A minibinder against an McjB C-terminal domain protein, replacement by replacement

Our starting design was a 69-residue minibinder, modelled lying across a mixed surface of strands and helices on its target, the Microcin J25-processing protein McjB C-terminal domain-containing protein from Caldicellulosiruptor. All the structures and outcomes I describe were computed, with each prediction judged at the binding interface, and none was measured.

The target sequence, possibly a single domain of that protein: MIMGIFYILVLYKFANLQKVVEYIKRKSKKNKELTDIIQVAEKCCKIIDNNFIFEKLKLTCLKRSLILFYLCSNYKGKVSLVIGFRCEKTENHKKILGHAWIEIDDIPMFERGNVQQIYKKAYIYTI

The starting binder: QNNFKYSKEFVEELIIYIAEDKGLSVKEVKSILKSKGISDLDIVDTFIKEYDKHNNAFDLEDLADKLLN

The binder met the target's backbone in two places. Its N3, K5 and S7 hydrogen-bonded along the target strand from A122 to T126, while its N56, F58 and L60 did the same along target K94 to G98. Between these, the binder's third helix laid V44, F47, I48 and Y51 on a largely hydrophobic surface including target L62, I83, F85 and Y123, and its D52 reached target Y12, T60 and K63. From the first helix, binder E13 and E20 formed salt bridges with target K120 and K94.

A script chose the replacements, which I always number on the binder. Each variant was built on the best design so far, which I call the template, and compared with it.

With the starting design as the template, I48->V kept predicted affinity at about baseline. In the third helix, the isoleucine had touched target L17, I83 and Y123. Valine, a carbon shorter, held on to I83 and Y123 but no longer reached L17. That extra reach seemed dispensable, and the template kept its isoleucine.

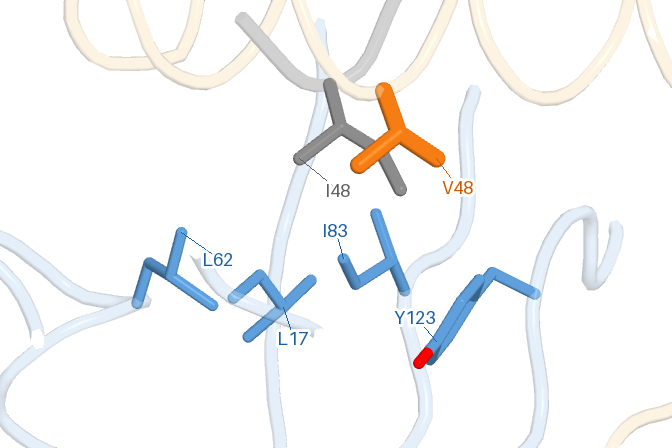
The I48->V replacement beside target L17, L62, I83 and Y123, with the old side chain in gray, the new one in orange and target residues in blue. Each close-up shows one of several predicted models, with close polar atoms joined by dashes; the text follows the consensus of the predictions, so the two can differ.

E13->D against the template was a tie in predicted binding. This first-helix glutamate had both rested against target K120 and formed a salt bridge with it. The shorter aspartate preserved the charge pairing without the packing, so side-chain length appeared to matter little here. The template was unchanged.

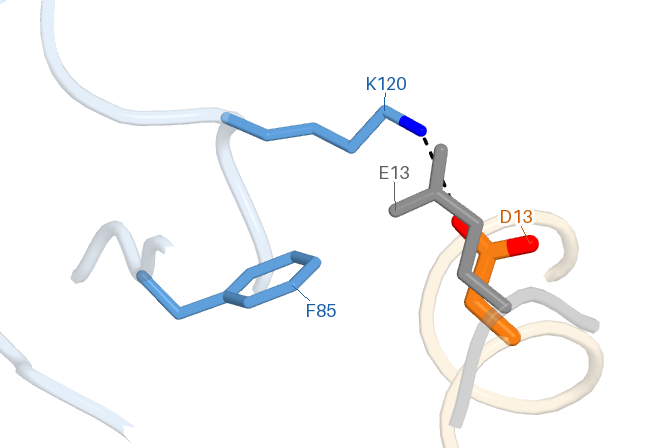
The E13->D replacement with target F85 and K120.

According to the prediction, the F10->Q variant bound much as the template did. The phenylalanine, also in the first helix, had lain against target F85 and A122. Glutamine stayed on F85 and exchanged A122 for K120 and K121, while binder K5 picked up target I124 and binder L14 picked up F85. Those new contacts may have made up for the missing ring, but F10 stayed.

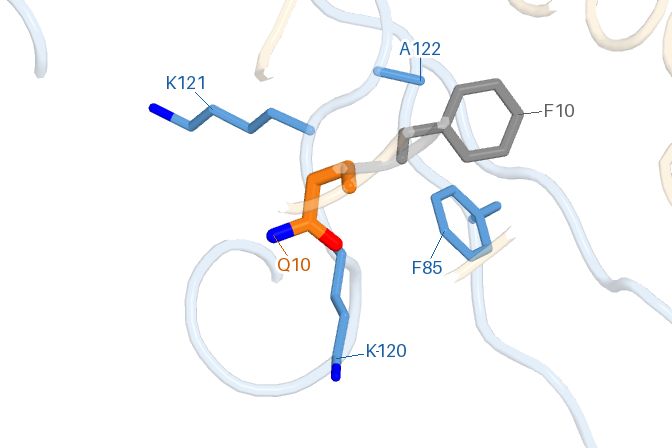
The F10->Q replacement among target F85, K120, K121 and A122.

The N3->G variant was expected to bind about as tightly as the template. In the N-terminal loop, the asparagine had touched target K25 and Y125 and hydrogen-bonded through its side chain to the backbone of T126. Glycine gave all that up and retained just the backbone-to-backbone bond with T126. The side chain apparently contributed little, though it remained in the template.

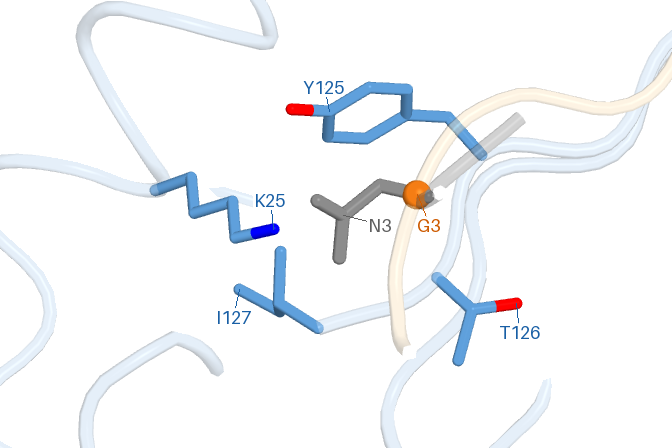
The N3->G replacement near target K25, Y125, T126 and I127.

The modelled complex with the F4->M variant held together far more tightly than the template's. Position 4 sat on the binder's first strand, and both residues lay against target Y123 and Y125. Elsewhere, binder F47 lost its contact with target F85, binder F58 its packing on target I96, and binder N56 its backbone bond to target G98. These changes did not explain so large a gain. Perhaps the flexible methionine fitted the tyrosines more comfortably than a rigid ring. This variant became the template.

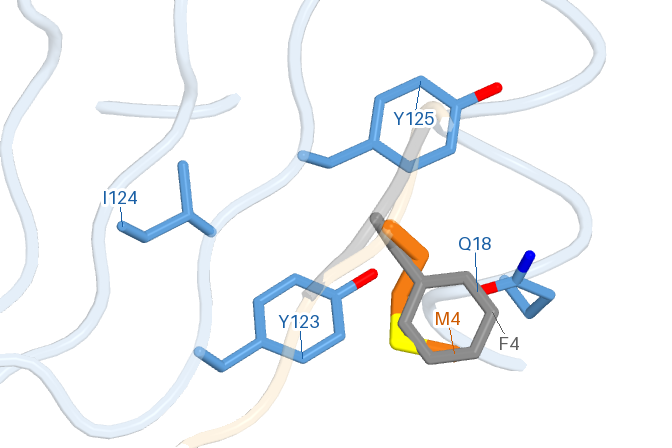
The F4->M replacement with target Q18, Y123, I124 and Y125.

Introduced into that new template, F58->Y left predicted binding essentially intact. On the binder's second strand, the phenylalanine was by then only grazing target K95 and I96. Tyrosine settled against I96 and L97, but the closer contact brought no clear benefit and was not carried forward.

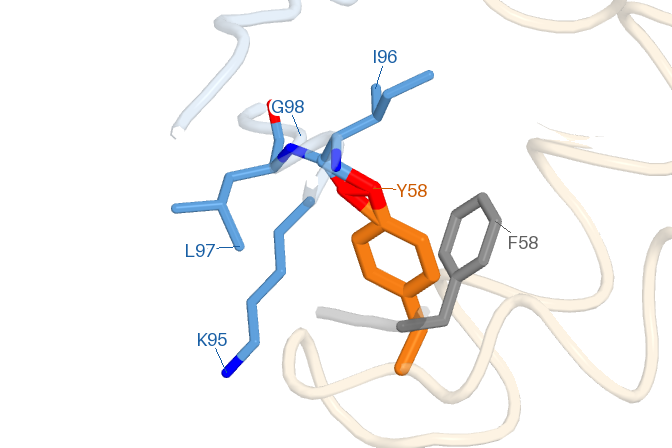
The F58->Y replacement alongside target K95, I96, L97 and G98.

Relative to the template, V44->Q lowered predicted affinity sharply. The valine, in the third helix, had packed against target Y123, and glutamine traded that for a hydrogen bond to the backbone of target A122. Binder S7 and Y17 also lost their packing on target A122 and K94, respectively, although binder M4 gained target Q18 and binder Y51 gained L62 and I83. A polar amide must shed water to enter an interface, and here its hydrogen bond was probably poor payment for the hydrophobic contact. Valine stayed.

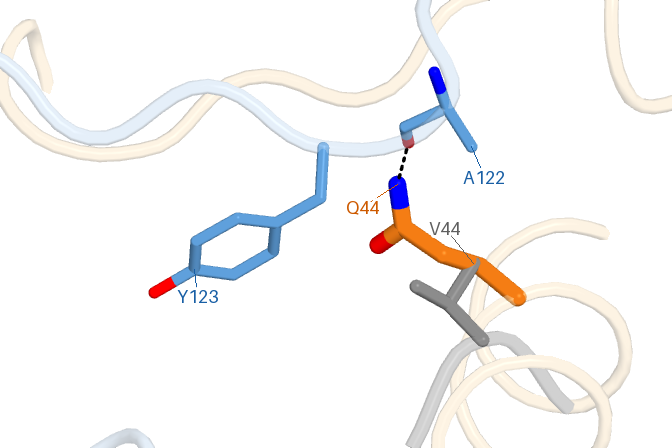
The V44->Q replacement next to target A122 and Y123.

Between K5->R and the template, predicted binding came out even. Both residues made the same backbone hydrogen bond from the first strand to target I124. An interaction through the main chain would be expected to survive a swap between similar side chains, and the lysine was retained.

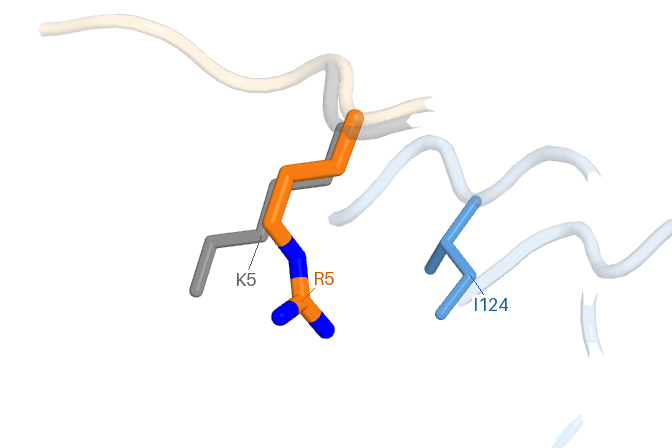
The K5->R replacement opposite target I124.

The prediction had the L60->P variant binding no differently from the template. The leucine, in the fourth helix, had touched target K94 and I96, whereas proline touched only I96. Proline has no backbone NH to donate, but this template showed no backbone bond at that position, which may be why it was tolerated. It was not adopted.

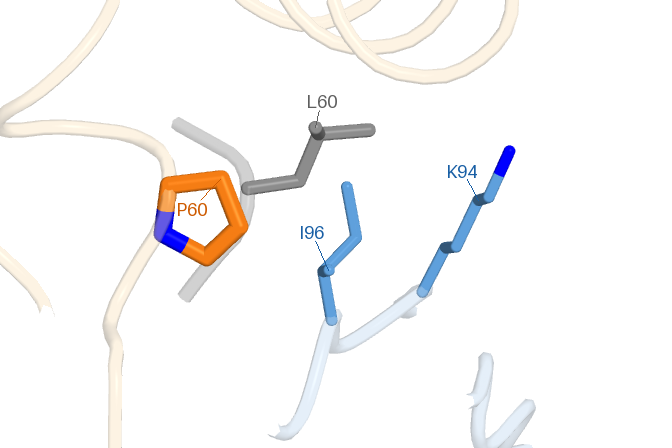
The L60->P replacement with target K94 and I96.

The Y51->M variant was predicted to bind more tightly than the template. In that template, the third-helix tyrosine had been resting on target C61 and G98. Methionine kept G98, left C61, and reached L62, I83 and H99. Meanwhile binder F47 regained target F85, and binder N56 recovered its backbone bond to G98. A flexible, nonpolar chain seemed to suit this hydrophobic spot better than a bulky phenol, and M51 joined M4 in the template.

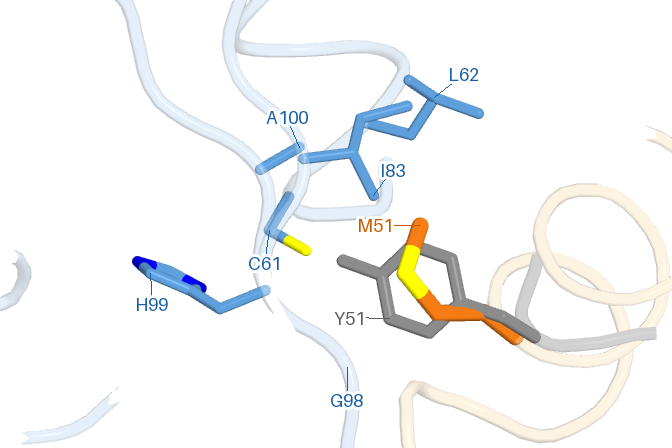
The Y51->M replacement amid target C61, L62, I83, G98, H99 and A100.

The computed complex with the E13->L variant was about as tight as the template's. Glutamate had been touching target F85 as well as pairing with K120. Leucine kept the F85 contact and gave up the salt bridge, while binder N56 gained packing on target G98. Taken with the aspartate result, this suggested that neither the charge nor the length was critical at position 13. The glutamate remained.

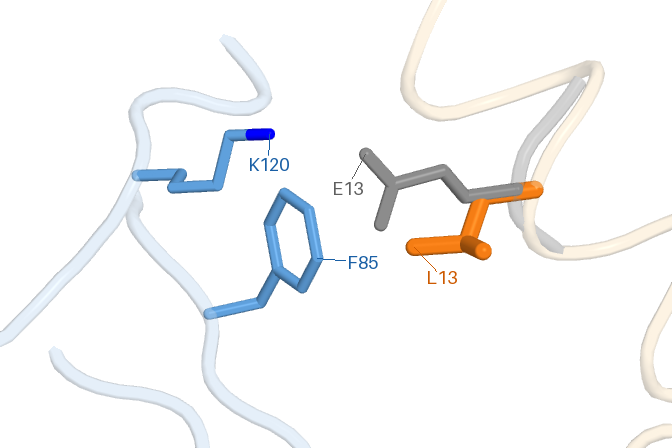
The E13->L replacement beside target F85 and K120.

Built into the template, M51->E loosened predicted binding. Glutamate touched target G98 and hydrogen-bonded to its backbone, but abandoned the methionine's contacts with L62, I83 and H99. Binder E13 and F47 both came off target F85, and binder E9 took over the salt bridge to target K120 from E13. A carboxylate was probably costly among such nonpolar neighbours, which would fit methionine's earlier edge over tyrosine. The template kept M51.

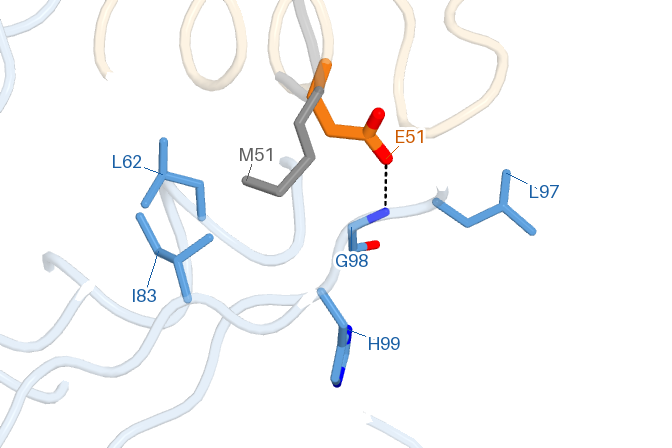
The M51->E replacement with target L62, I83, L97, G98 and H99.

With the template as the reference, D59->W held predicted affinity roughly level. The aspartate, on the second strand, had only brushed target H93, K94 and K95, and tryptophan packed against each of them. Covering more surface was evidently not enough in itself, and the replacement was set aside.

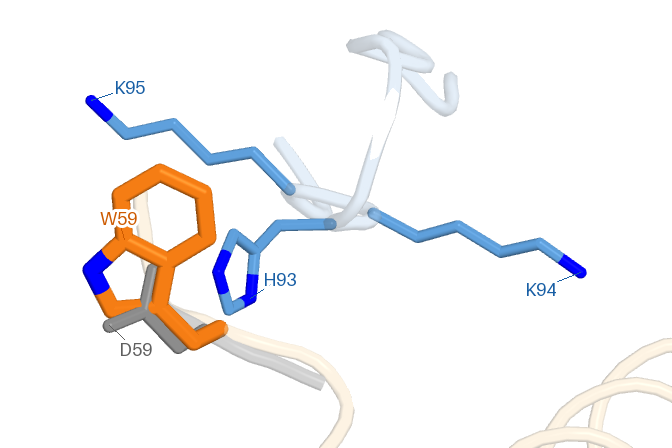
The D59->W replacement by target H93, K94 and K95.

D59->Y + L60->I against the template gave the predicted advantage to the variant. Tyrosine lay against target H93 and K95, where aspartate had made little contact. Isoleucine kept the backbone bond to target K94 that leucine made in this template, but lost the packing on K94 and I96. Binder E61 gained a hydrogen bond to H93, and binder M51 slipped off target H99. An aromatic ring can sit well against histidine and a lysine's carbon chain, yet tryptophan alone had not helped, and neither replacement here was tried by itself. The credit therefore went to the pair, and both entered the template.

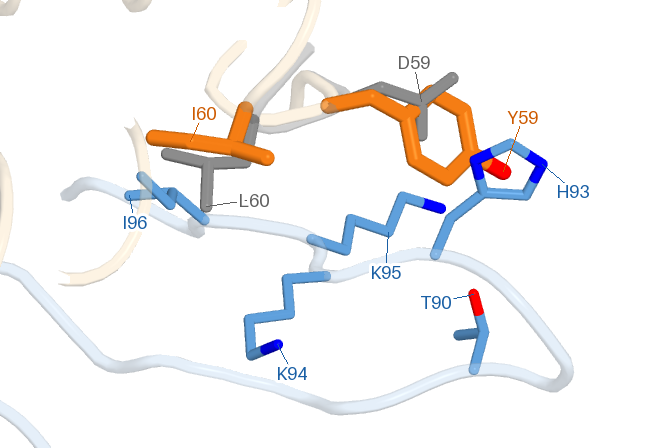
The D59->Y + L60->I replacements with target T90, H93, K94, K95 and I96.

By the prediction, the Y17->D + F58->Q variant bound about as well as the template. The first-helix tyrosine had touched target C87 and K94. Aspartate lost C87 but stayed against K94 and formed a salt bridge with it, as binder E20 lost its own. Glutamine kept the backbone bond to target I96 without the phenylalanine's packing. Binder F10 and I60 moved onto I96, I60 also met K94, and binder E13 left target F85. Gains and losses may have cancelled, and neither replacement was kept.

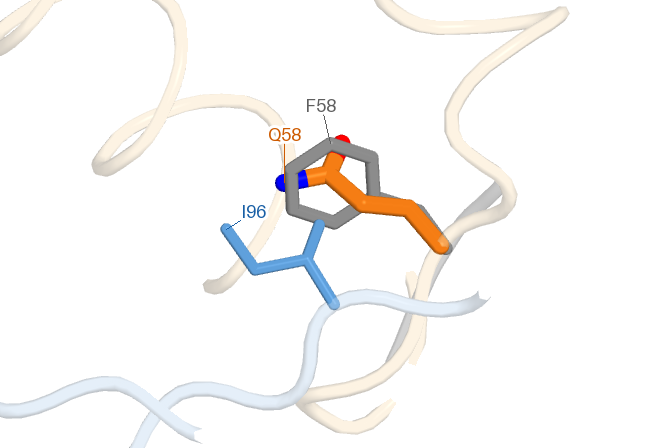
The F58->Q replacement from this pair, beside target I96.

The M4->K variant was expected to bind less tightly than the template. Lysine still lay against target Y123 and Y125, and it added a hydrogen bond to target Q18. Since phenylalanine, methionine and lysine all touched those tyrosines, the contacts alone did not account for their order. My inference was that the site preferred a side chain both flexible and uncharged. Methionine stayed.

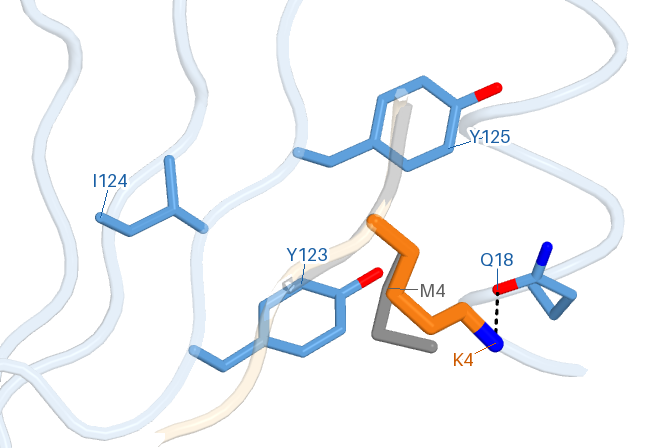
The M4->K replacement near target Q18, Y123, I124 and Y125.

The modelled complex with the F47->A variant was tighter than the template's. This third-helix phenylalanine had packed on target F85 and I96, while alanine scarcely reached F85. Its neighbours filled in, however. Binder I48 and M51 gained contact with F85 and binder Y17 with I96, although binder E13 lost F85. Removing the ring may have relieved crowding and let the surrounding side chains settle. The alanine was carried forward.

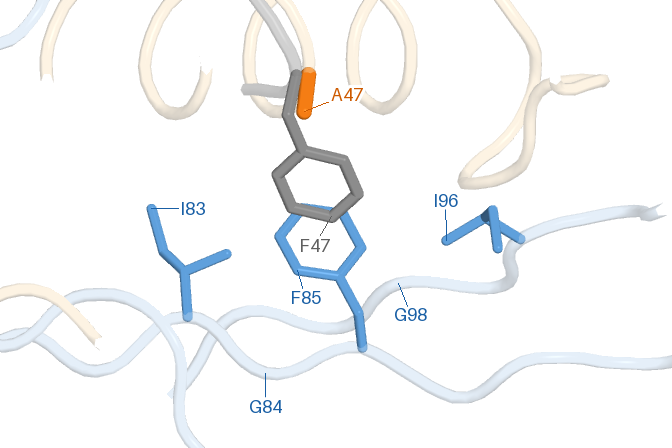
The F47->A replacement facing target I83, G84, F85, I96 and G98.

That made the best design F4->M + F47->A + Y51->M + D59->Y + L60->I. It was predicted to bind far better than the start, with a confidently modelled interface, though whether it really binds remained unknown.

The final binder: QNNMKYSKEFVEELIIYIAEDKGLSVKEVKSILKSKGISDLDIVDTAIKEMDKHNNAFYIEDLADKLLN

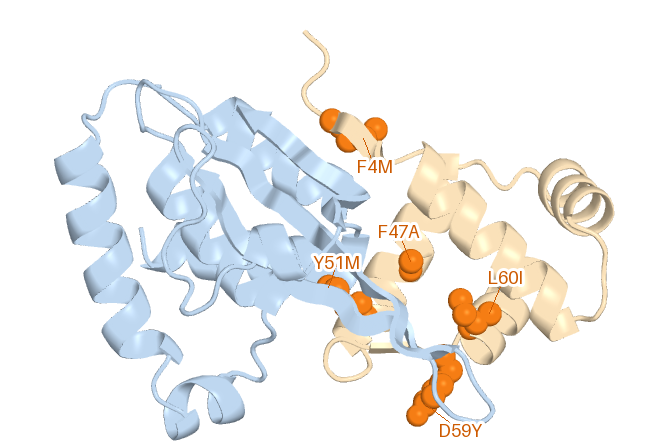
The whole final complex, with the target in pale blue, the binder in pale orange and the side chains that differ from the start as orange spheres.

So what did this target want? The predictions favored a binder paired with both target strands, through binder positions 3, 5 and 7 on one side and 56, 58 and 60 on the other, with well-fitted nonpolar side chains alongside. They favored methionine at binder position 4, against target Y123 and Y125, and at 51, against target L62, I83, F85 and G98. Binder position 44 did better with valine than glutamine on target Y123, 48 accepted isoleucine or valine, and 47 did better small, beside target F85. Tyrosine at binder 59 with isoleucine at 60 was favored as a pair along target H93 to I96. Binder D52 had its polar contacts with target Y12, T60 and K63 at both start and finish, but its importance was never tested.

The side chains at binder positions 3, 5, 10, 13 and 58 tolerated the replacements tried. What the predictions argued against was bulky aromatic rings at binder positions 4, 47 and 51, and polar or charged replacements at 4, 44 and 51, where each one made a new hydrogen bond and still lowered predicted binding.